Biochemist: The target is the transcriptional initiation protein Tat from Thalassotalea.
Target sequence: MERRQAIKALLASIGVAASSQTLFRIAQASQQNPPESQLWFREDQLELIKQFSEIILPETSSPGATTLKLHYFVDIMVKETLGKQKQRLFLNGLTLFQKALPTNDTEHKTPQLCVNYLSHFFSLPHTQLEEYQNFDALPLKKIPANKKAHYYQYAFLSTLKTLLVIGFFTHENVANILRDPKDYPVMYQPG
Starting binder: MSEEEEEKEEELERLEEELEEAEEELLRMLRHGDGGENPEGSEKLRKAAAKYAIVGLRIDKVKEK

Predicted starting complex, target first:
């Protein structure tokens, strides 16, 4: 039984055309603690991706991004499924966050700073989101220079959130729950 | 067309409408909103994604009979 229908819109939203078999292989590889030679990001880059990912999908009654090893899923997806312009866009945003965050976080300020960035970029005015949608259709060199940094940061975070949701769906434990949903609406209950 | 085929077609229409609604809500949350900065927003994101996935699976089951 394939789950292709359930994730098609998510893949299209980031310009990815990947088969169910490809997504399953990537999900399985992410669970095997892939060796550094198979990873696209450096350790410091991957640690920052992991930090943002755990804030976006924290451990609750549902497993969080770290427990599901979604940072490895993101790495492999960016390497194998994103086109070169999307890869560059993602790396540019990641690099800007690396430069903005402390290199030595002895006071453990990075988690709150990441929360603040996520809150800022996911509360942008509608007009700014429309502008960024227009930028998505442009070559990177055509984006106004004074707007590139902020757009790169948004594009990194929005693509990351989408990849995390795709990875959450393709994880074996979550996929088993979705395959046999016993989700009866509570509003069925009389009274 | 048989009564069974008519019921299947009507069920698919309802499910396709539900899928479009779930898709729109999920894509909106991926671009903007509460998803990802607090536990309540993250849970809303998971639920929207699960609803989209469940409706998609129901469509697949109906098509298989």
């Amino acid at each position: 039984m394939e789950r292709r229908q359930a994730i098609k819109a998510l893949l299209a939203s980031i310009g990815v055309a990947a088969s169910s078999q490809t997504l399953f292989r990537i999900a399985q590889a992410s669970q095997q603690n892939p060796p550094e030679s198979q990873l696209w990001f450096r350790e410091d880059q991957l640690e920052l991706i992991k930090q943002f990912s755990e804030i976006i999908l924290p451990e609750t009654s549902s497993p969080g991004a770290t427990t599901l090893k979604l940072h490895y899923f993101v790495d492999i997806m960016v390497k194998e499924t994103l086109g070169k312009q999307k890869q560059r866009l993602f790396l540019n945003g990641l690099t800007l966050f690396q430069k903005a965050l402390p290199t030595n976080d002895t006071e453990h300020k990075t988690p709150q700073l990441c929360v603040n960035y996520l809150s800022h970029f996911f509360s942008l005015p509608h007009t700014q989101l429309e502008e960024y949608q227009n930028f998505d259709a442009l070559p990177l060199k055509k984006i106004p220079a004074n707007k590139k940094a902020h757009y790169y940061q948004y594009a990194f975070l929005s693509t990351l959130k989408t990849l995390l949701v795709i990875g959450f769906f393709t994880h074996e434990n979550v996929a088993n729950i979705l395959r046999d949903p016993k989700d009866y609406p509570v509003m069925y209950q009389p009274g | 067309m048989s009564e069974e085929e008519e019921e299947k077609e009507e069920e698919l229409e309802r499910l396709e409408e539900e899928l479009e609604e779930a898709e729109e809500e999920l894509l909106r949350m991926l671009r903007h909103g509460d998803g990802g900065e607090n536990p309540e927003g993250s849970e809303k994101l998971r639920k929207a994604a699960a609803k989209y996935a469940i409706v998609g699976l129901r469509i697949d089951k109906v098509k298989e009979k």
Structures and outcomes alike are computed predictions here, and no experiment has tested any of them. The first mutant puts leucine in place of Asn38, in the loop between the binder's two helices. In terms of binding, is it an improvement or a regression over the incumbent, which for now is the starting design?

Structural biologist: A large regression, by prediction. Asn38 has no lasting contact with the target, while the leucine rests against the target's Leu118. Nearby, the binder's Leu26 gains Phe169 and its His32 loses Ser123. These contacts don't explain so large a drop. The starting design stays the incumbent.

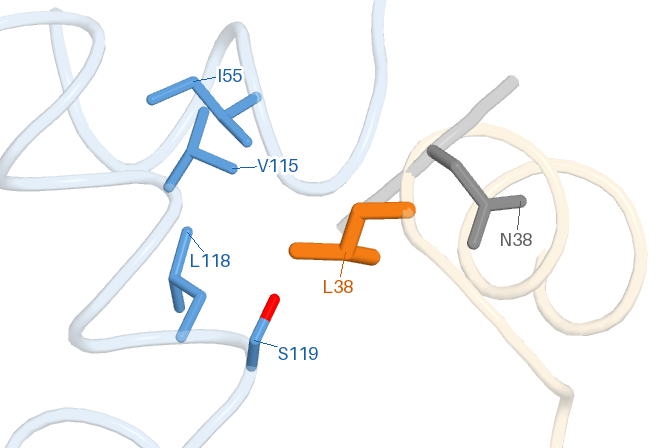
Close-up of leucine in place of Asn38, old side chain gray and new one orange, with target residues Ile55, Val115, Leu118 and Ser119 in blue. In every panel, a dashed line is a polar contact in that particular model; the text counts only contacts that most of the models share.

Biochemist: Next come two mutations in helix 2: alanine in place of Glu43 and valine in place of Glu64. Is the pair an upgrade?

Structural biologist: No, a predicted downgrade. Glu43 only grazes the target's Thr60, and Ala43 merely grazes Tyr188 instead. Glu64 lies against the target's Met1, a contact Val64 loses. The binder's Ala49 and Ile54 also lose Phe169 and Leu178. Both mutations remove a negative charge, which may matter, but the pair can't be separated. The incumbent stands.

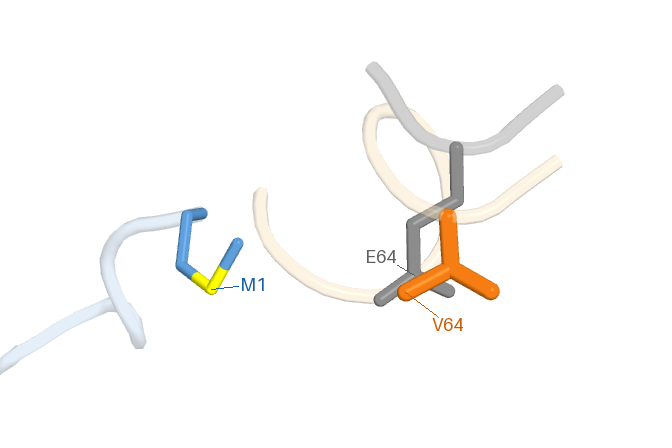
Close-up of valine in place of Glu64, with target residue Met1.

Biochemist: Now leucine in place of Ala49, in the middle of helix 2. What is the expected binding outcome relative to the incumbent?

Structural biologist: Likely impaired, and by a wide margin. Ala49 sits against the target's Phe169. With leucine, the model no longer places the binder reliably, so there are no new contacts to read. The likeliest reason is size: the larger side chain may not fit where alanine does. The mutation is dropped.

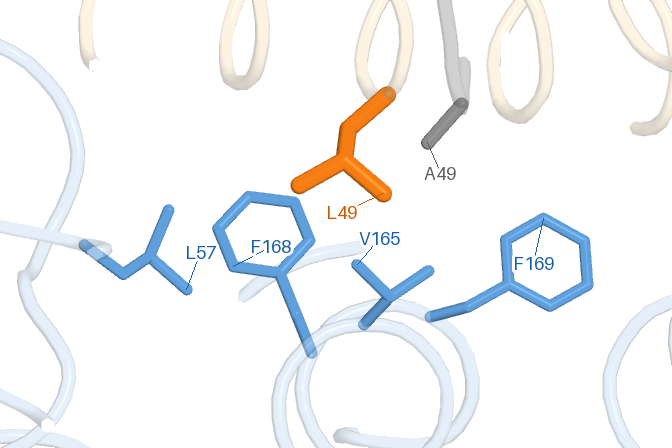
Close-up of leucine in place of Ala49, with target residues Leu57, Val165, Phe168 and Phe169.

Biochemist: Isoleucine in place of His32, in the loop just after helix 1: improvement or regression?

Structural biologist: A regression, and a large one in the predictions. The His32 side chain hydrogen-bonds to the backbone of the target's Leu124 and lies against Phe122, Ser123 and Leu129. Ile32 only grazes Phe122, Leu129 and Lys161. Isoleucine's side chain can't hydrogen-bond, which probably accounts for part of the loss. Ala50 gains Tyr188, without rescuing the mutant. His32 stays.

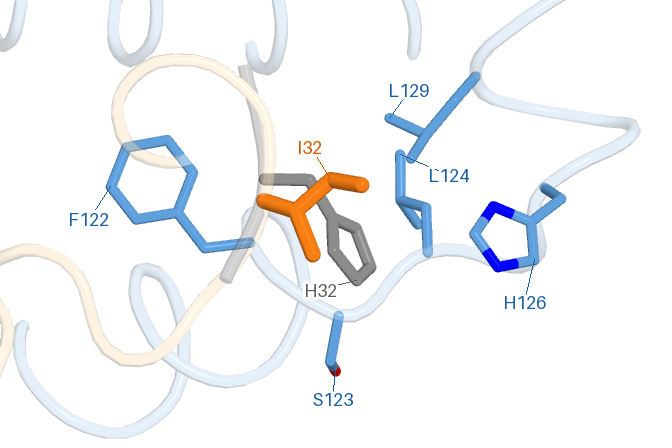
Close-up of isoleucine in place of His32, with target residues Phe122, Ser123, Leu124, His126 and Leu129.

Biochemist: Two loop mutations together: proline in place of Gly33 and leucine in place of Glu37. Is this an upgrade?

Structural biologist: No, a steep downgrade is predicted. Gly33 pairs backbone to backbone with the target's Phe122; Pro33 loses that bond and touches Ser123. Glu37 makes only faint contacts, whereas Leu37 settles on Leu118, Ser119 and Phe122. Elsewhere, Leu30 loses Thr162, Arg31 loses its backbone bond to Tyr154, and His32 loses Ser123. Proline has no backbone N-H to offer, so it is the likelier culprit, though this mutant alone can't prove it. Neither mutation is kept.

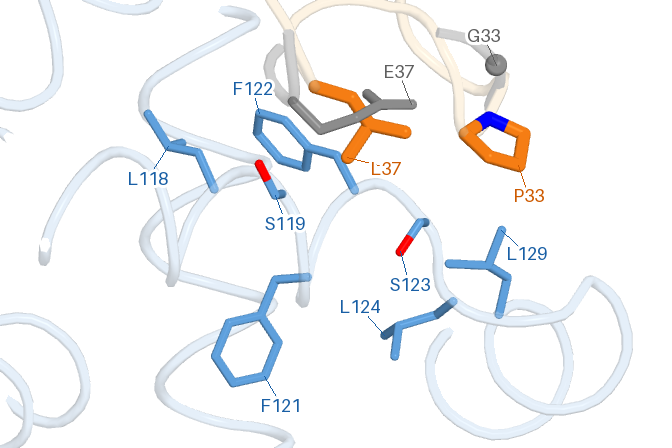
Close-up of leucine in place of Glu37 and proline in place of Gly33, the old binder laid onto the new pose, with target residues Leu118, Ser119, Phe121, Phe122, Ser123, Leu124 and Leu129.

Biochemist: Back to helix 2, with lysine in place of Arg46 and methionine in place of Tyr52. What is the expected outcome?

Structural biologist: Likely impaired relative to the incumbent. Arg46 lies on the target's Leu57, Ser62 and Phe168 and hydrogen-bonds to the backbone of Pro58 and Pro63. Lys46 keeps much of that and adds a bond to Thr60. Met52 keeps Ala6 and gains Leu10, but loses the tyrosine side chain's bond to the backbone of Gln5. The whole pose shifts, and Arg31 loses its backbone bond to Tyr154. That lost tyrosine bond may contribute, but the blame can't be divided. Both original residues stay.

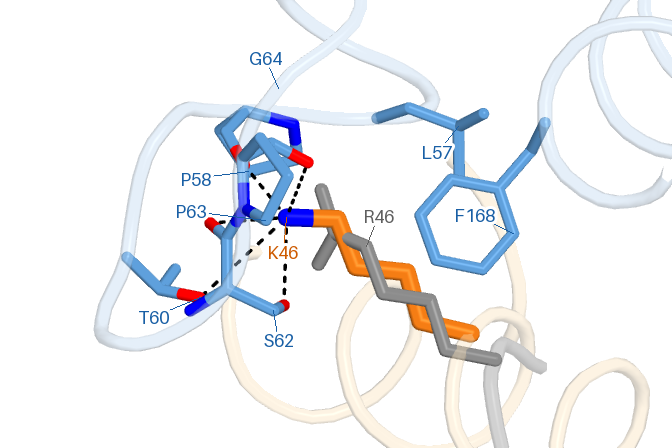
Close-up of lysine in place of Arg46, with target residues Leu57, Pro58, Thr60, Ser62, Pro63, Gly64 and Phe168.

Biochemist: A gentler one: valine in place of Ile54, in helix 2. Improvement or regression?

Structural biologist: Neither; it is predicted to perform on par. Ile54 rests on the target's Leu178 and Pro181, and the smaller Val54 touches both only lightly. Both side chains are nonpolar, which may be why the change costs so little. With no gain, the incumbent keeps isoleucine.

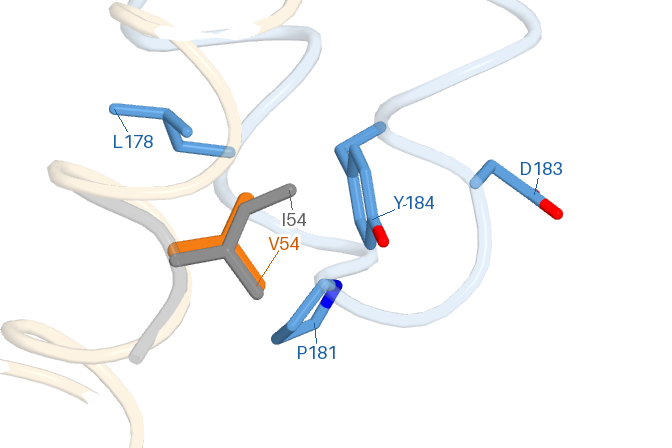
Close-up of valine in place of Ile54, with target residues Leu178, Pro181, Asp183 and Tyr184.

Biochemist: Phenylalanine in place of Leu19, in helix 1, along with glutamate in place of Gly33. An upgrade?

Structural biologist: No, a severe downgrade by prediction. Leu19 has no lasting target contact, while Gly33 again supplies the backbone pairing with Phe122. The mutant has no dependable pose, so its contacts can't be read. Glutamate brings bulk and charge where glycine has no side chain, a plausible problem, but the two mutations are not separated. Both are discarded.

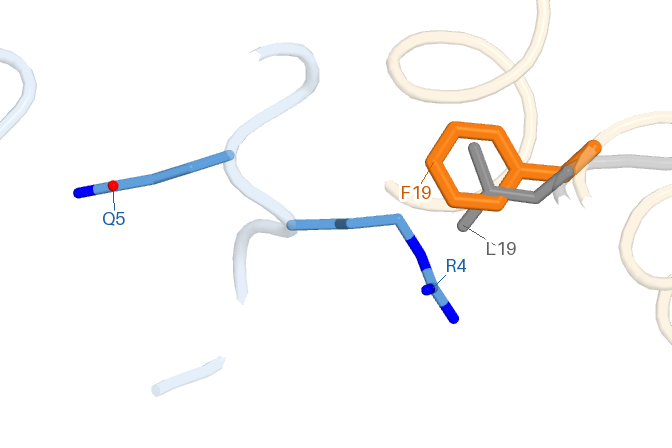
Close-up of phenylalanine in place of Leu19, with target residues Arg4 and Gln5.

Biochemist: Leucine in place of Met29, near the end of helix 1. What is the expected outcome?

Structural biologist: Likely impaired. The only listed contact is a hydrogen bond from residue 29's backbone to the target's Lys161, and it survives the mutation. The contacts therefore leave the loss unexplained. Met29 stays.

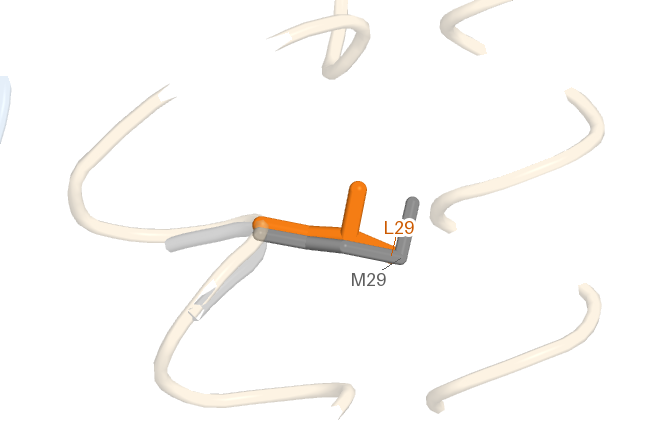
Close-up of leucine in place of Met29, with no target residue close enough to be drawn.

Biochemist: The same position again, now isoleucine in place of Met29 together with valine in place of Arg31. Improvement or regression?

Structural biologist: A large regression in the predictions. Arg31's side chain lies against the target's Gln133 and hydrogen-bonds to it, while its backbone bonds to Tyr154. The mutant's pose is too uncertain to show what replaces these. Valine's side chain can't hydrogen-bond to Gln133, a probable part of the cost, but Ile29 may contribute too. The incumbent is unchanged.

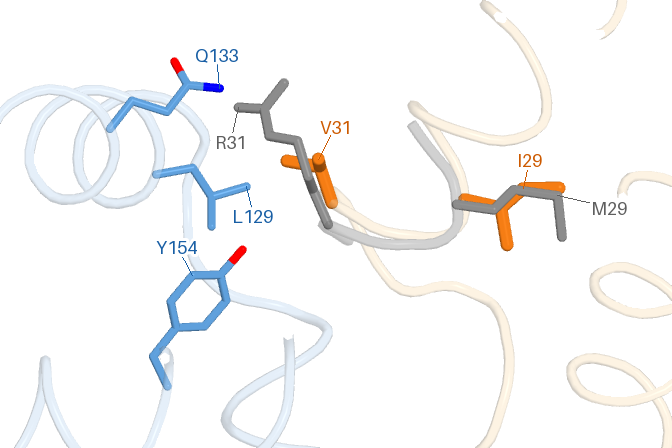
Close-up of valine in place of Arg31 and isoleucine in place of Met29, with target residues Leu129, Gln133 and Tyr154.

Biochemist: Two more in helix 1: valine in place of Leu26 and methionine in place of Leu30. Is that an upgrade?

Structural biologist: No, a marked downgrade is predicted. Leu26 sits on the target's Leu10, and Leu30 on Lys161, Thr162 and Val165. The mutant yields no trustworthy pose. All the side chains involved are nonpolar, so size and shape probably matter more than polarity here. Which mutation hurts more is unknown, and both leucines remain.

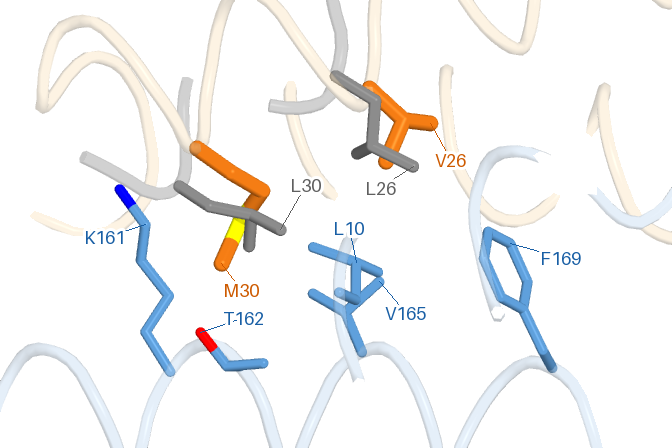
Close-up of methionine in place of Leu30 and valine in place of Leu26, with target residues Leu10, Lys161, Thr162, Val165 and Phe169.

Biochemist: Isoleucine in place of Leu27, in helix 1, with glutamine in place of Arg46. What is the expected outcome?

Structural biologist: Likely impaired, and heavily. Leu27 only skims the target's Ala9 and Ser13, whereas Arg46 has the broad set of contacts described earlier. The mutant's pose is unreliable. Glutamine is shorter than arginine and uncharged, so it may not replace those contacts, but Ile27 isn't cleared. Neither mutation is carried forward.

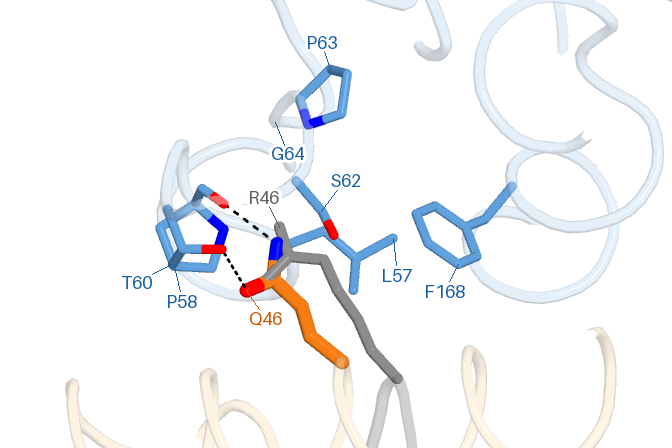
Close-up of glutamine in place of Arg46, with target residues Leu57, Pro58, Thr60, Ser62, Pro63, Gly64 and Phe168.

Biochemist: Leucine in place of Glu37 returns, this time with histidine in place of Arg58, in helix 2. Improvement or regression?

Structural biologist: An improvement, by prediction. Glu37 only brushes the target's Ile55, Val115, Leu118 and Ser119; Leu37 sits firmly on Leu118 and Ser119. Arg58 has a faint contact with Asp183, which His58 gives up. A nonpolar side chain plausibly suits this largely nonpolar patch better than a charged one, though the pair is only judged together. Both mutations enter the incumbent.

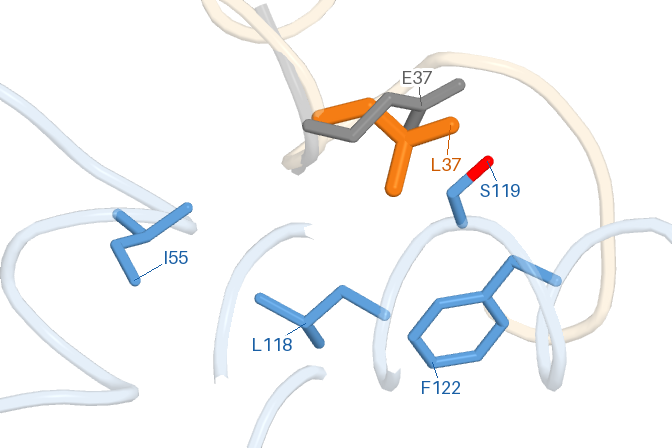
Close-up of leucine in place of Glu37, with target residues Ile55, Leu118, Ser119 and Phe122.

Biochemist: On that new incumbent, alanine in place of Arg46 and asparagine in place of Asp60, both in helix 2. An upgrade?

Structural biologist: No, a drastic downgrade is predicted. Asp60 lies near the target's Glu2, another negative charge, so asparagine should ease some repulsion. Alanine, however, can't make Arg46's side-chain hydrogen bonds to Pro58 and Pro63, which probably outweighs that. The pose becomes unreliable, and the two effects aren't isolated. The incumbent keeps Arg46 and Asp60.

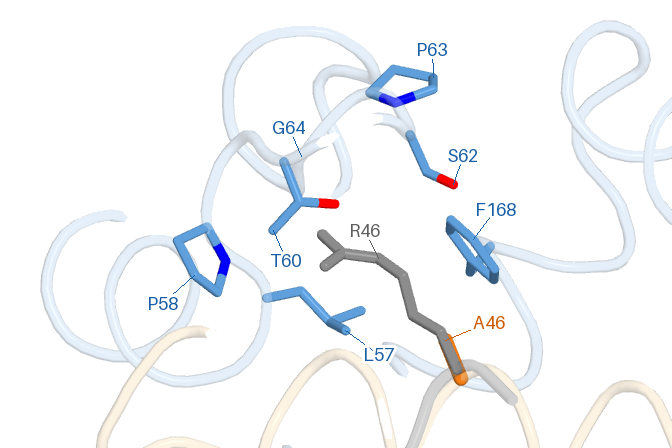
Close-up of alanine in place of Arg46, with target residues Leu57, Pro58, Thr60, Ser62, Pro63, Gly64 and Phe168.

Biochemist: Leucine in place of Ala53, one helical turn beyond Ala49. What is the expected outcome?

Structural biologist: Likely improved relative to the incumbent. Ala53 touches the target's Phe169 and Leu178; Leu53 keeps both and adds Ala6 and Ile7. Leu37 also gains Phe122, and Tyr52 gains Ala9. The larger nonpolar side chain probably covers more of a nonpolar surface. This single mutation joins Leu37 and His58 in the incumbent.

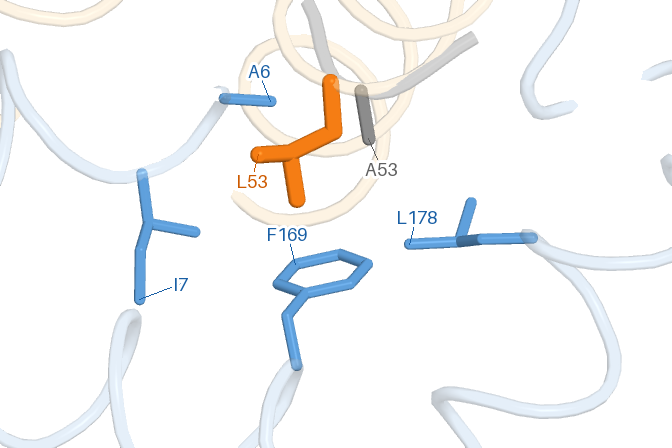
Close-up of leucine in place of Ala53, with target residues Ala6, Ile7, Phe169 and Leu178.

Biochemist: Phenylalanine in place of Leu27, in helix 1. Improvement or regression?

Structural biologist: Neither; the prediction puts it level with the incumbent. Leu27 grazes the target's Ser13, while Phe27 sits on both Leu10 and Ser13. In exchange, Glu23 and Tyr52 lose Ala9, and Ala50 loses Tyr188. Those gains and losses may roughly cancel. Leu27 is retained.

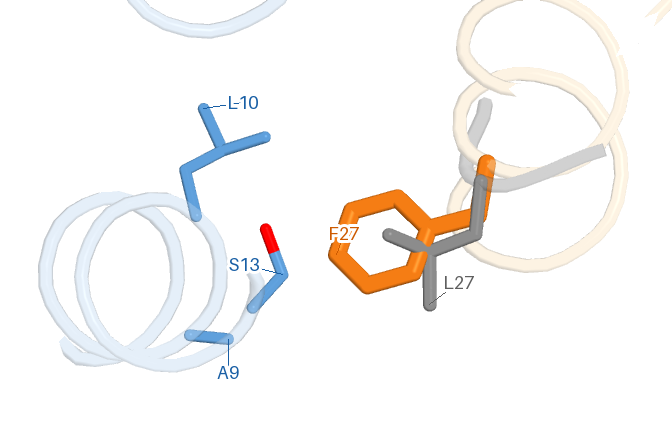
Close-up of phenylalanine in place of Leu27, with target residues Ala9, Leu10 and Ser13.

Biochemist: And the same phenylalanine in place of Leu27, now with lysine in place of Glu4, early in helix 1?

Structural biologist: More of a sidegrade, again predicted to be about equal. Residue 4 has no lasting target contact as glutamate or as lysine, which fits its small effect. Phe27 again reaches Leu10 and Ser13, while Glu23 and Tyr52 lose Ala9 and Leu37 loses Phe122. The incumbent is unchanged.

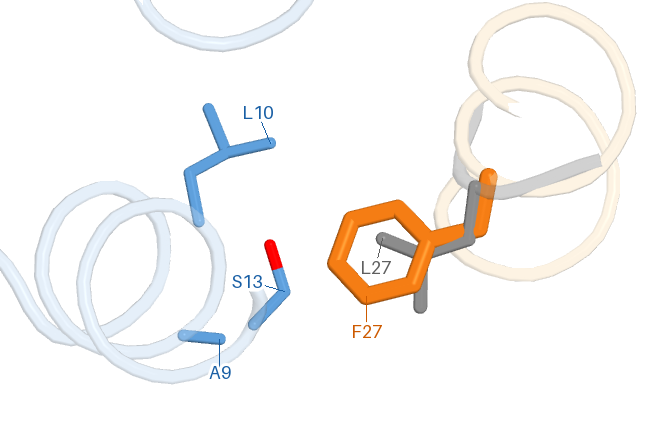
Close-up of phenylalanine in place of Leu27, with target residues Ala9, Leu10 and Ser13.

Biochemist: Which design is the overall best, then?

Structural biologist: The one carrying leucine in place of Glu37, histidine in place of Arg58 and leucine in place of Ala53. It is predicted to bind far better than the starting design.
Final binder: MSEEEEEKEEELERLEEELEEAEEELLRMLRHGDGGLNPEGSEKLRKAAAKYLIVGLHIDKVKEK

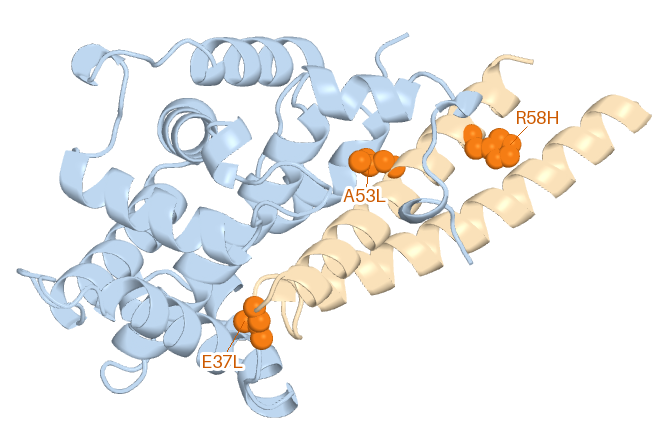
The whole final complex, target pale blue and binder pale orange, with the side chains that differ from the start as orange spheres.

Biochemist: What does this target want from a binder?

Structural biologist: The predictions favor nonpolar side chains of the right size on the helices. Leu53 suits the target's Ala6, Ile7, Phe169 and Leu178, yet position 49, also against Phe169, favors a small alanine. Leu26 and Leu30 are best left alone, though they were only changed together. Position 54 accepts isoleucine or valine, and position 27 leucine or phenylalanine.

In the loop, His32 is worth keeping for its polar contact with Leu124 as well as its packing. Gly33 looks best as glycine, since proline and glutamate both appear in much weaker mutants, each with a partner mutation. Leucine at 37 looks favorable, but it succeeds beside His58 and fails beside Pro33, so its own share is unproven. Leucine at 38 is one to avoid.

Arg46 should stay: lysine, glutamine and alanine all come out worse, though never tested alone. Arg31 and Tyr52 deserve the same caution, as do Glu43 and Glu64 together. Met29 is also best kept, for reasons the contacts don't reveal. Above all, a new contact is no guarantee of a better predicted binder: Leu38 gains one and still falls far behind.